# An antibody Fv against a LysR family transcriptional regulator

The surface covered by this antibody is largely helical, with adjoining loops and short strands, and mixes hydrophobic side chains with several arginines. It belongs to a LysR family transcriptional regulator from Pseudomonadota, possibly a single domain of that protein.

Target sequence: MIDFKALETLVWVATLRSFHRAAVKLNTTQPAVSQRIAQLETEIGARLLEREKRNVIPTEAGRHVLDYADRLLRLRAEMLH

Starting design: VH: EVQLVESGGGLIQPGGSLRLSCVVSGFDFNDGLFSWIRQAPGKGLEWVSVIFLSWIIVYADSVKGRFTISRDSSQNTLYLQMNSLRAEDTAVYYCARYNGELDAWGQGTLVTVSS VL: DIQMTQSPSPLSASVGDRVTITCQASQDVYSFLNWYQQKPGKAPKLLIHDASSLEAGVPSRFSGSGSGTDFTFTISSLQPEDIATYYCQQSVTLPLTFGGGTKVEIK

Here is the predicted structure of the unmutated complex.
């Protein structure tokens, strides 16, 4: 089941281009970030991230999911306002 | 070769609004993650905002609620809408490609907020 | 926010001198530390990323070291074209924060 924590984790990994930086931002551990991404990839059925040189970047599937993730998270923020 | 060219700077009174543009070339704009950085005259560098995939946007606390970053892929252009401008917003504004680091920068455009 | 403190500022040295600039972070930034060079009237230029990795085309007289909170930038033999302001910047978290800059001058 896809949840907002997993989507938020994907957003921050892609924005900061790093699992480690995302863990710092989310006030959690790198293994926890990795586990959330792996679980999300299993539910989507595709790899969402890849390496380009030293940076983590989204795959094509990852860009697709990120478009929806950002919209869902924005709508959630509006609902809870 | 990646090129970023800023424009739209100028003199504006406090409380006013201004929109900066950054035209990007030499790089697939849709794959890009872009940032605005500013530098007050004689001062250091300050990060302002980053945008990724049109919807993933983060602001520095000092500009949150007043500045809006956006992009138009059809024109390969990044924008910074600056509202409720204050004297402390006076700076040269740079756009840059964010790739974990800021590896390509434009030439900057000067914004002066003064009575 | 992570505060970045650079020293010295300014710095005067002779051509051929070894120049050392230090950068201290208020929190652990691991190795996510970059160095930029900014010449008067120009945009900053990335020289070093991830504490010690030189960007392509950067002369080998430039180097960086450190991890955690304490970082060092070195010019092994100062050249006239190295007159600039140098900034450290952490990239571990947002907001990205820069050191105050070190202006390097020829004495």
């Amino acid at each position: 089941m896809i949840d907002f924590k997993a989507l938020e984790t994907l957003v921050w990994v892609a924005t900061l281009r790093s699992f480690h930086r995302a863990a710092v931002k989310l006030n959690t551990t790198q293994p926890a970030v990795s586990q959330r991404i792996a679980q999300l990839e299993t539910e989507i059925g595709a790899r969402l991230l890849e390496r380009e040189k030293r940076n983590v970047i989204p795959t094509e599937a990852g860009r697709h999911v990120l478009d929806y993730a950002d919209r869902l998270l924005r709508l959630r923020a509006e609902m809870l306002h | 070769e990646v090129q970023l060219v800023e424009s739209g700077g100028g003199l504006i009174q406090p409380g006013g609004s201004l929109r900066l543009s950054c035209v990007v070339s030499g790089f697939d704009f849709n794959d890009g993650l872009f940032s605005w950085i500013r530098q007050a005259p004689g001062k250091g560098l300050e990060w302002v905002s980053v945008i990724f995939l049109s919807w993933i946007i983060v602001y520095a606390d000092s500009v949150k609620g007043r500045f809006t970053i956006s992009r138009d892929s059809s024109q390969n252009t990044l924008y910074l809408q600056m509202n409720s401008l204050r004297a402390e917003d006076t700076a040269v504004y740079y756009c840059a490609r964010y790739n974990g680091e800021l590896d390509a920068w434009g030439q900057g455009t000067l914004v002066t907020v003064s009575s | 926010d992570i505060q970045m403190t650079q020293s010295p500022s300014p710095l005067s040295a002779s051509v051929g001198d070894r120049v050392t600039i230090t950068c201290q972070a208020s929190q652990d930034v691991y190795s996510f530390l970059n160095w930029y060079q900014q010449k008067p009237g120009k945009a900053p230029k990335l020289l070093i990323h991830d504490a010690s990795s030189l960007e392509a085309g950067v002369p080998s007289r430039f180097s960086g070291s450190g991890s955690g909170t304490d970082f060092t930038f070195t010019i092994s033999s100062l050249q006239p074209e190295d007159i600039a302001t140098y900034y450290c910047q952490q990239s571990v978290t947002l907001p990205l924060t820069f050191g105050g800059g070190t202006k390097v001058e020829i004495k």

All structures and effects on binding came from computational prediction, and none was measured. HC and LC mark the antibody's heavy and light chains, numbered sequentially along each; residues without either prefix belong to the target. Each mutant was made from, and compared with, the best design so far, called the incumbent.

## HC E101P + LC F32Y

Scored against the starting design, this mutant was predicted to bind worse. LC Tyr32 kept the phenylalanine's packing against His20 and Arg21 and added a hydrogen bond to His20. Neither residue at HC 101 made steady contact. However, HC Gly100 and LC Ser91 each lost a hydrogen bond to Arg21, perhaps because proline constrained the HC loop.

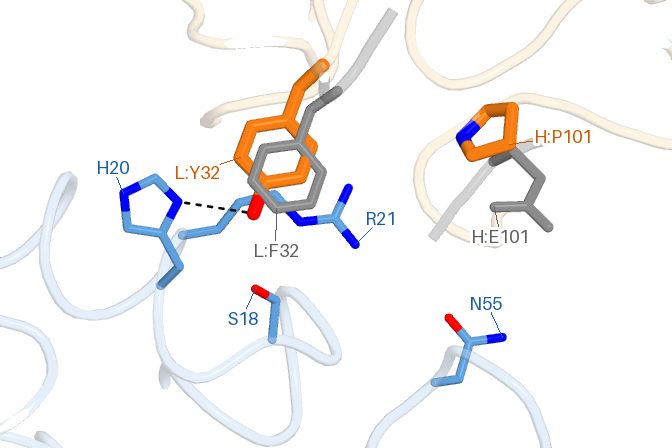
LC F32Y and HC E101P near His20 and Arg21, with old side chains gray, new ones orange and target residues blue. Throughout, dashed lines are the polar contacts of just the one model drawn; the text follows the consensus of the predictions, so the two can differ.

## HC D31E + LC L94I

This mutant was expected to bind about as strongly as the incumbent, which stayed. The longer HC Glu31 preserved the salt bridge to Arg63, and its backbone bonded to Arg17. LC Ile94 exchanged Trp12 for Leu16, with a backbone hydrogen bond to Lys25. Both conservative changes seemed tolerated.

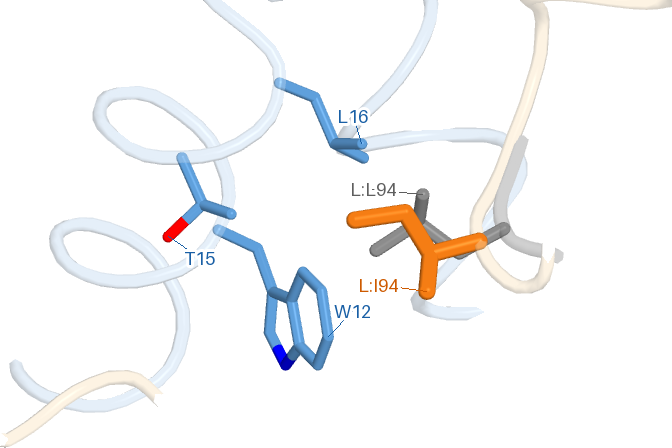
LC L94I beside Trp12, Thr15 and Leu16.

## LC H49D + LC T93Q

These substitutions reduced predicted binding. The framework residue LC His49 had both hydrogen-bonded to Arg54 and lain against it, whereas aspartate offered only a salt bridge. LC Gln93 lost a faint contact with Lys25, and LC Leu94 left Trp12. Charge pairing apparently did not repay the lost packing.

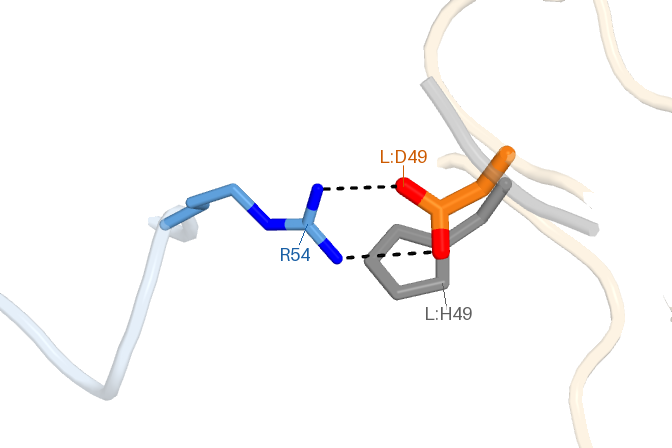
LC H49D beside Arg54.

## HC L53M + LC S91D

The modelled binding of this mutant was judged far worse, and it could not be placed reliably on the target. HC Leu53 had rested against Leu66, and LC Ser91 had hydrogen-bonded to Arg21. A flexible methionine or a poorly accommodated charge could have been responsible.

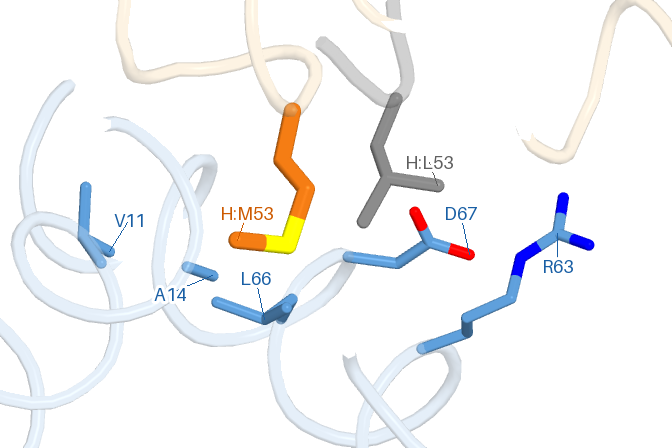
HC L53M near Arg63 and Leu66, laid onto the earlier design's pose.

## LC F32D + LC S53Y

This mutant was predicted to bind about as well as the incumbent, which was retained. LC Asp32 replaced aromatic packing with a hydrogen bond to His20 and a salt bridge to Arg21, while HC Gly100 and LC Ser91 each lost a hydrogen bond to that arginine. LC 53 stayed clear of the target. Polar contacts seemed able to substitute for the ring.

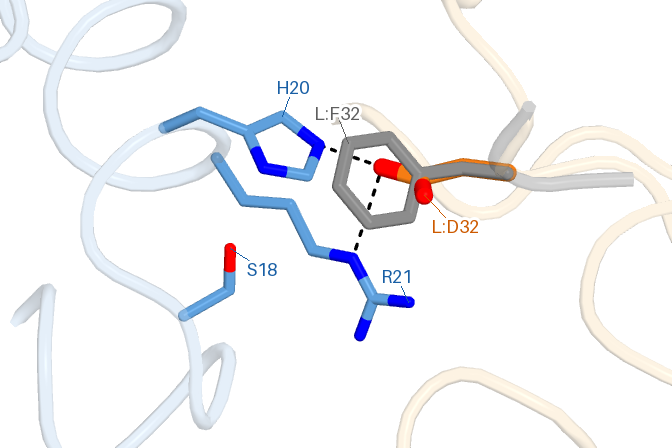
LC F32D beside His20 and Arg21.

## LC V92P + LC T93E

This pair sharply reduced predicted binding and left no dependable model of the complex. LC Val92 had covered Val24, and LC Thr93 had grazed Lys25. Although glutamate could complement lysine, proline may have distorted the loop carrying both.

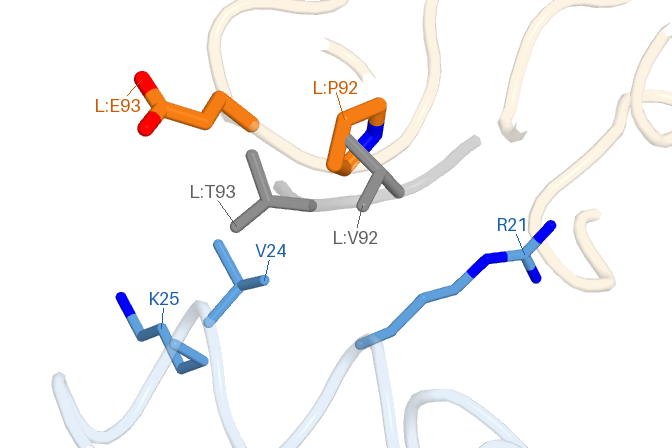
LC V92P and LC T93E near Val24 and Lys25.

## HC N99W + LC Y30H

Computed binding was far worse, with no settled orientation. HC Asn99 had bonded to Asn55 through both backbone and side chain, and LC Tyr30 had lain across His20 and Val24. Tryptophan may have been too bulky, or histidine too small and polar.

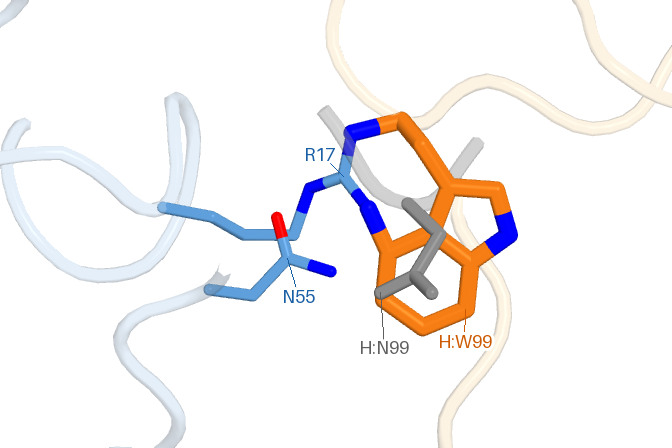
HC N99W near Arg17 and Asn55.

## HC D28N + HC L33D + HC I56L + LC F32Y

This mutant was predicted to bind more strongly and became the incumbent. HC Asp33 formed a salt bridge with Arg17, where leucine had merely leaned against Arg17 and Thr15. HC Leu56 shifted from Val11 and Asp70 to Thr15, LC Tyr32 again bonded to His20, and HC 28 remained out of contact. HC Tyr98 gained a bond to the Thr15 backbone, although the HC Asp31 bridge to Arg63 lapsed.

Pairing Arg17 with an acid was a plausible source of the gain, but no substitution was isolated. LC F32Y had now appeared in both a losing and a winning mutant.

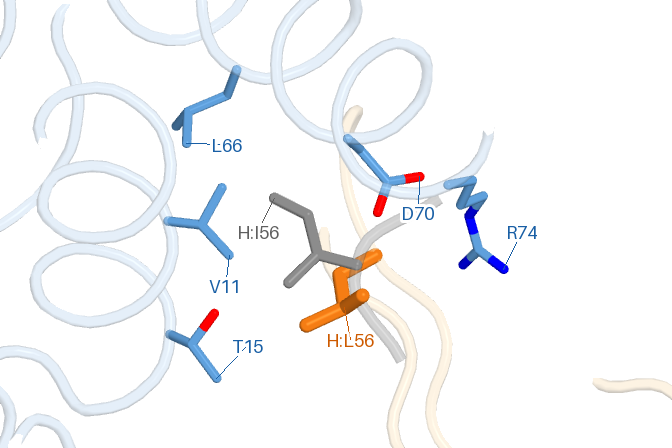
HC I56L among Val11, Thr15 and Asp70.

## HC L53V + LC Y30F

These substitutions greatly weakened modelled binding. HC Leu53, by now resting against Arg63, gave way to a valine that was apparently too short to reach the target. LC Phe30 preserved the packing with His20 and Val24, but HC Tyr98 lost its bond to Thr15. The contacts pointed more toward the valine, without clearing the phenylalanine.

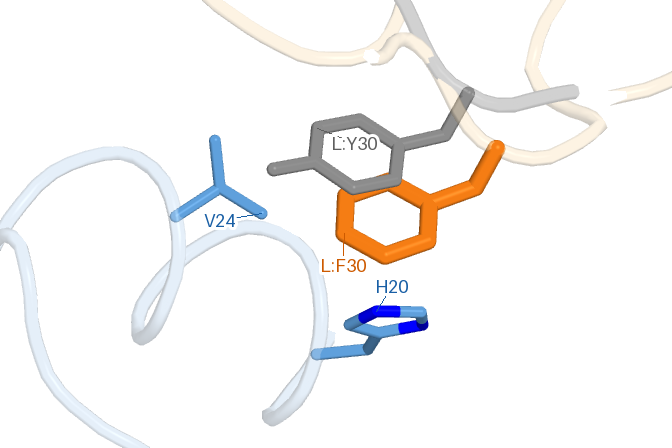
LC Y30F beside His20 and Val24.

## HC D33N + HC L53H

This mutant's predicted binding was far worse, and its placement was uncertain. Asparagine removed the charge that had paired with Arg17, while histidine put a polar ring where leucine had met Arg63. Either could explain the decline.

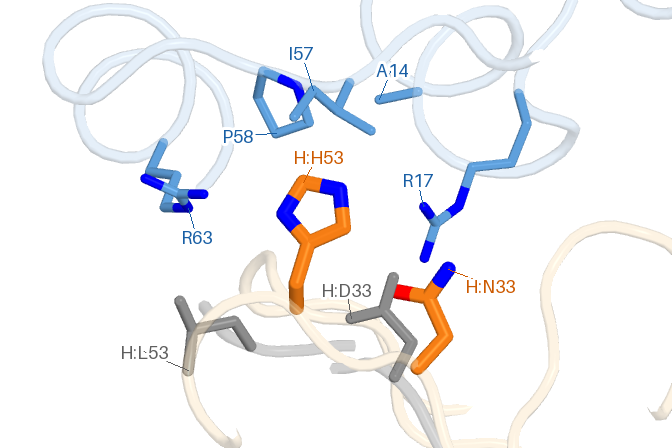
HC L53H and HC D33N near Arg17, Pro58 and Arg63, laid onto the earlier design's pose.

## HC F52I + HC V58Y

This mutant was expected to bind far more strongly and took over as incumbent. HC Ile52 maintained the phenylalanine's contact with Thr15. HC Val58 had made no steady contact, but tyrosine reached Trp12 and Thr15 and hydrogen-bonded to the threonine. HC Trp55 regained Asp70, while LC His49 lost its bond to Arg54. The newly covered surface probably mattered most, though the smaller isoleucine may have made room for the ring.

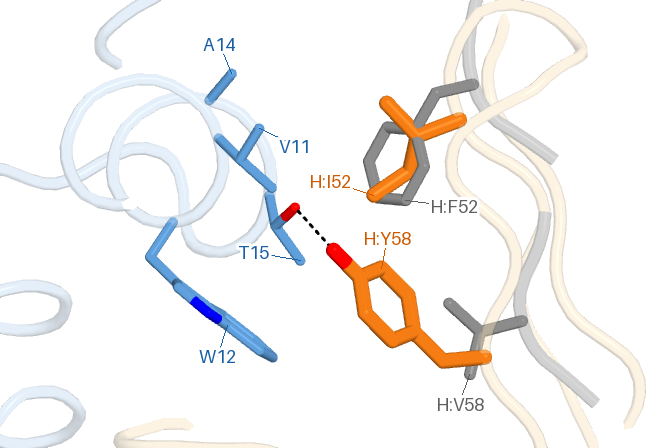
HC V58Y and HC F52I beside Trp12 and Thr15.

## HC D33P + HC W55V + LC V92I + LC L94R

Together these cut predicted binding steeply, leaving no credible arrangement of the complex. The substitutions removed the acid facing Arg17, shrank the residue spanning Arg63, Leu66, Asp67 and Asp70, enlarged the one against Val24, and put a positive charge near Lys25. Their effects could not be separated.

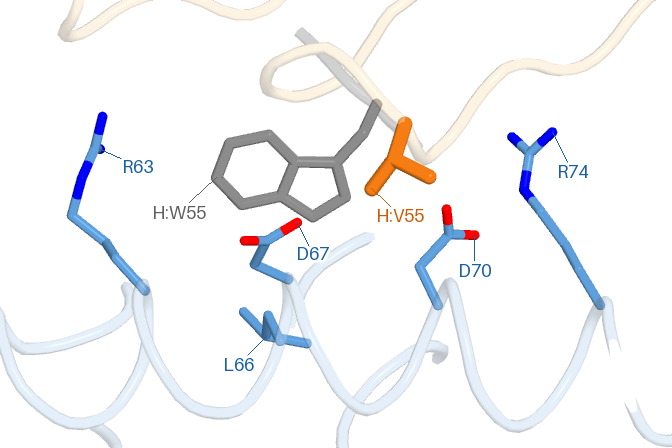
HC W55V near Arg63, Leu66, Asp67 and Asp70, laid onto the earlier design's pose.

## HC G32S + HC W55I

The computed binding was judged better, and both substitutions were carried forward. HC Ile55 kept contact with Arg63, Leu66 and Asp67, giving up the tryptophan's contact with Asp70 and its bond to the Leu66 backbone. HC Ser32 brushed Arg17, which glycine had not. The HC Asp31 bridge to Arg63 and the LC His49 bond to Arg54 returned, while HC Asn99 lost a backbone bond to Asn55. A more compact side chain may have let neighbouring residues seat better.

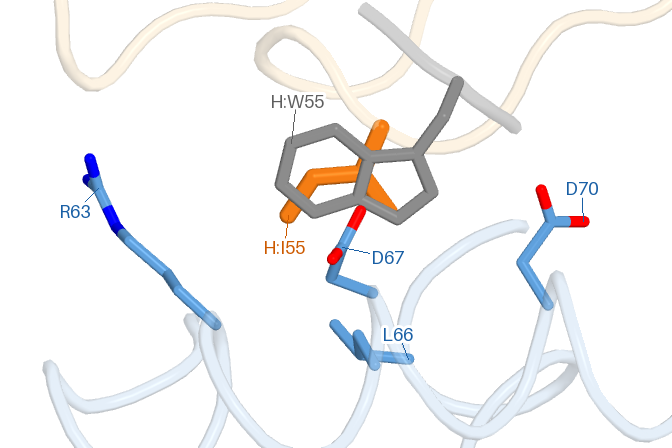
HC W55I against Arg63, Leu66 and Asp67.

## HC L56K + LC L94P

This mutant was predicted to bind far less strongly and could not be positioned with confidence. Lysine might have paired with Asp70, but it also brought charge to Val11, where HC Leu56 had come to rest. LC Leu94 had only skimmed Trp12, Thr15 and Leu16, so any harm from proline probably arose through loop shape.

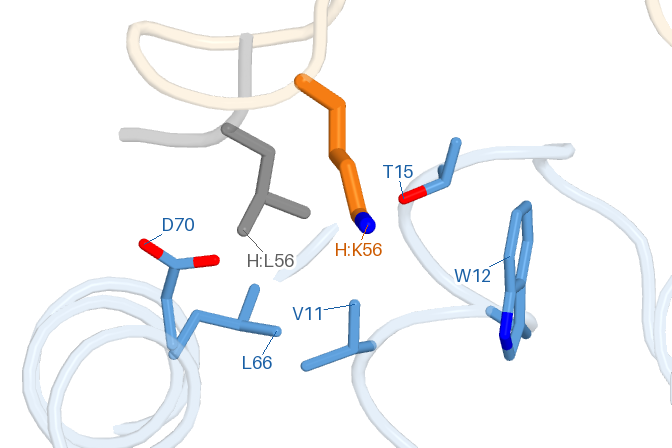
HC L56K near Val11, Leu66 and Asp70.

## HC G100H + LC Y32L

These changes lowered modelled binding substantially. HC His100 traded the glycine's backbone bond to Arg21 for packing with Arg17 and Arg21 and bonds to the Leu16 and Arg17 backbone. LC Leu32 kept Arg21 but abandoned His20, which phenylalanine, tyrosine and aspartate had all engaged. That loss, together with the broken HC Asp31 bridge to Arg63, may have outweighed the gains.

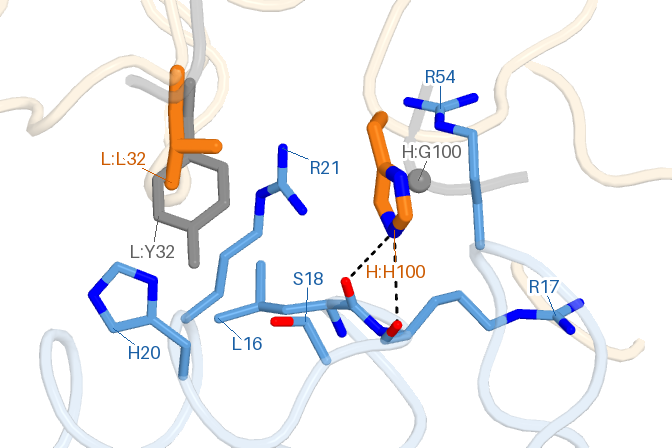
HC G100H and LC Y32L near Arg17, His20 and Arg21.

## HC N30Y + HC G100L

Predicted binding was judged roughly equivalent, so the incumbent stood. HC Tyr30 turned a marginal contact with Arg63 into packing and hydrogen bonds, and also bonded to Glu60. HC Leu100 lay against Arg17 and Arg54 but forfeited the backbone bond to Arg21, and HC Glu101 switched its salt bridge from Arg21 to Arg54. Glycine thus seemed dispensable, although the added contacts brought no net benefit.

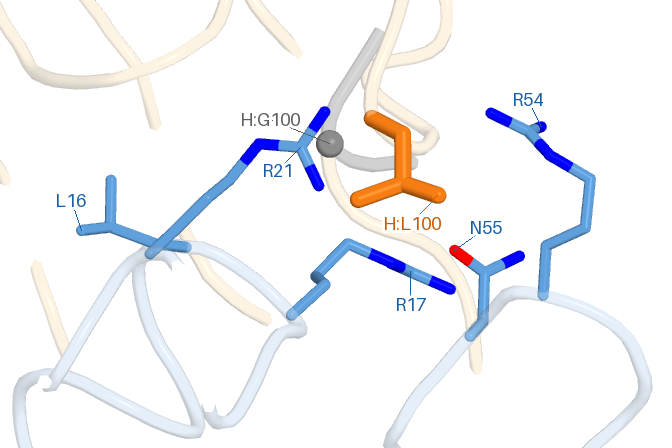
HC G100L near Arg17, Arg21 and Arg54.

## HC L56I + LC Y30H

This mutant was expected to bind less strongly than the incumbent. HC Ile56 still met Val11 and Asp70, and LC His30 still met His20 and Val24. HC Tyr58 lost its hydrogen bond to Thr15, a possible cause, but the contacts did not clearly explain the result.

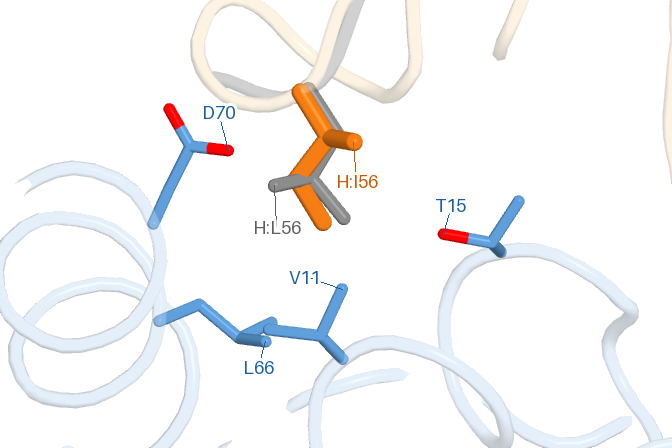
HC L56I among Val11, Thr15 and Asp70.

## The final design and what the target wants

The best design overall carried HC D28N + G32S + L33D + F52I + W55I + I56L + V58Y and LC F32Y. It was predicted to bind far better than the starting design, with a confidently modelled interface.

Final design: VH: EVQLVESGGGLIQPGGSLRLSCVVSGFNFNDSDFSWIRQAPGKGLEWVSVIILSILIYYADSVKGRFTISRDSSQNTLYLQMNSLRAEDTAVYYCARYNGELDAWGQGTLVTVSS VL: DIQMTQSPSPLSASVGDRVTITCQASQDVYSYLNWYQQKPGKAPKLLIHDASSLEAGVPSRFSGSGSGTDFTFTISSLQPEDIATYYCQQSVTLPLTFGGGTKVEIK

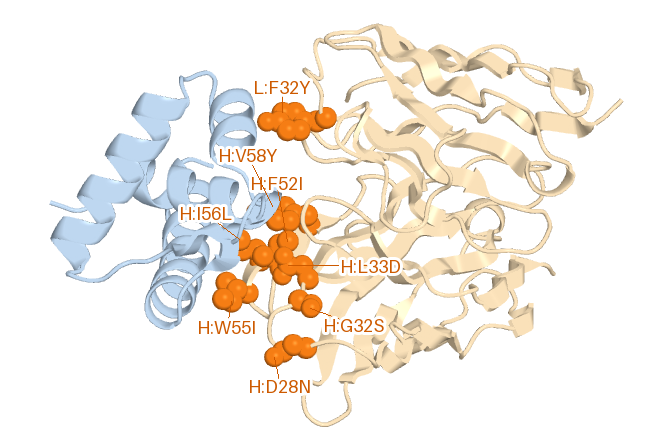
The final complex, with the target pale blue, the antibody pale orange and side chains differing from the start as orange spheres.

The predictions favored acidic partners for the target's arginines: HC Asp33 for Arg17, HC Asp31 for Arg63 and HC Glu101 for Arg21. Across Val11, Thr15, Pro58 and the helix from Arg63 to Asp70, they favored aliphatic side chains in HC Ile52, Leu53, Ile55 and Leu56. Tyrosines served where packing or hydrogen bonding was available, with HC Tyr58 at Trp12 and Thr15, HC Tyr98 at the Thr15 backbone, and LC Tyr30 and Tyr32 around His20. LC Val92 covered Val24, LC Ser91 bonded to Arg21, and LC His49 held Arg54.

The predictions argued against replacing HC Leu53, HC Asp33 or LC Tyr30, introducing proline into the binding loops, placing lysine at HC 56, or losing contact with His20 at LC 32. An extra salt bridge or hydrogen bond did not by itself ensure a predicted gain. Because every mutant combined substitutions, these preferences remained inferences about the individual positions.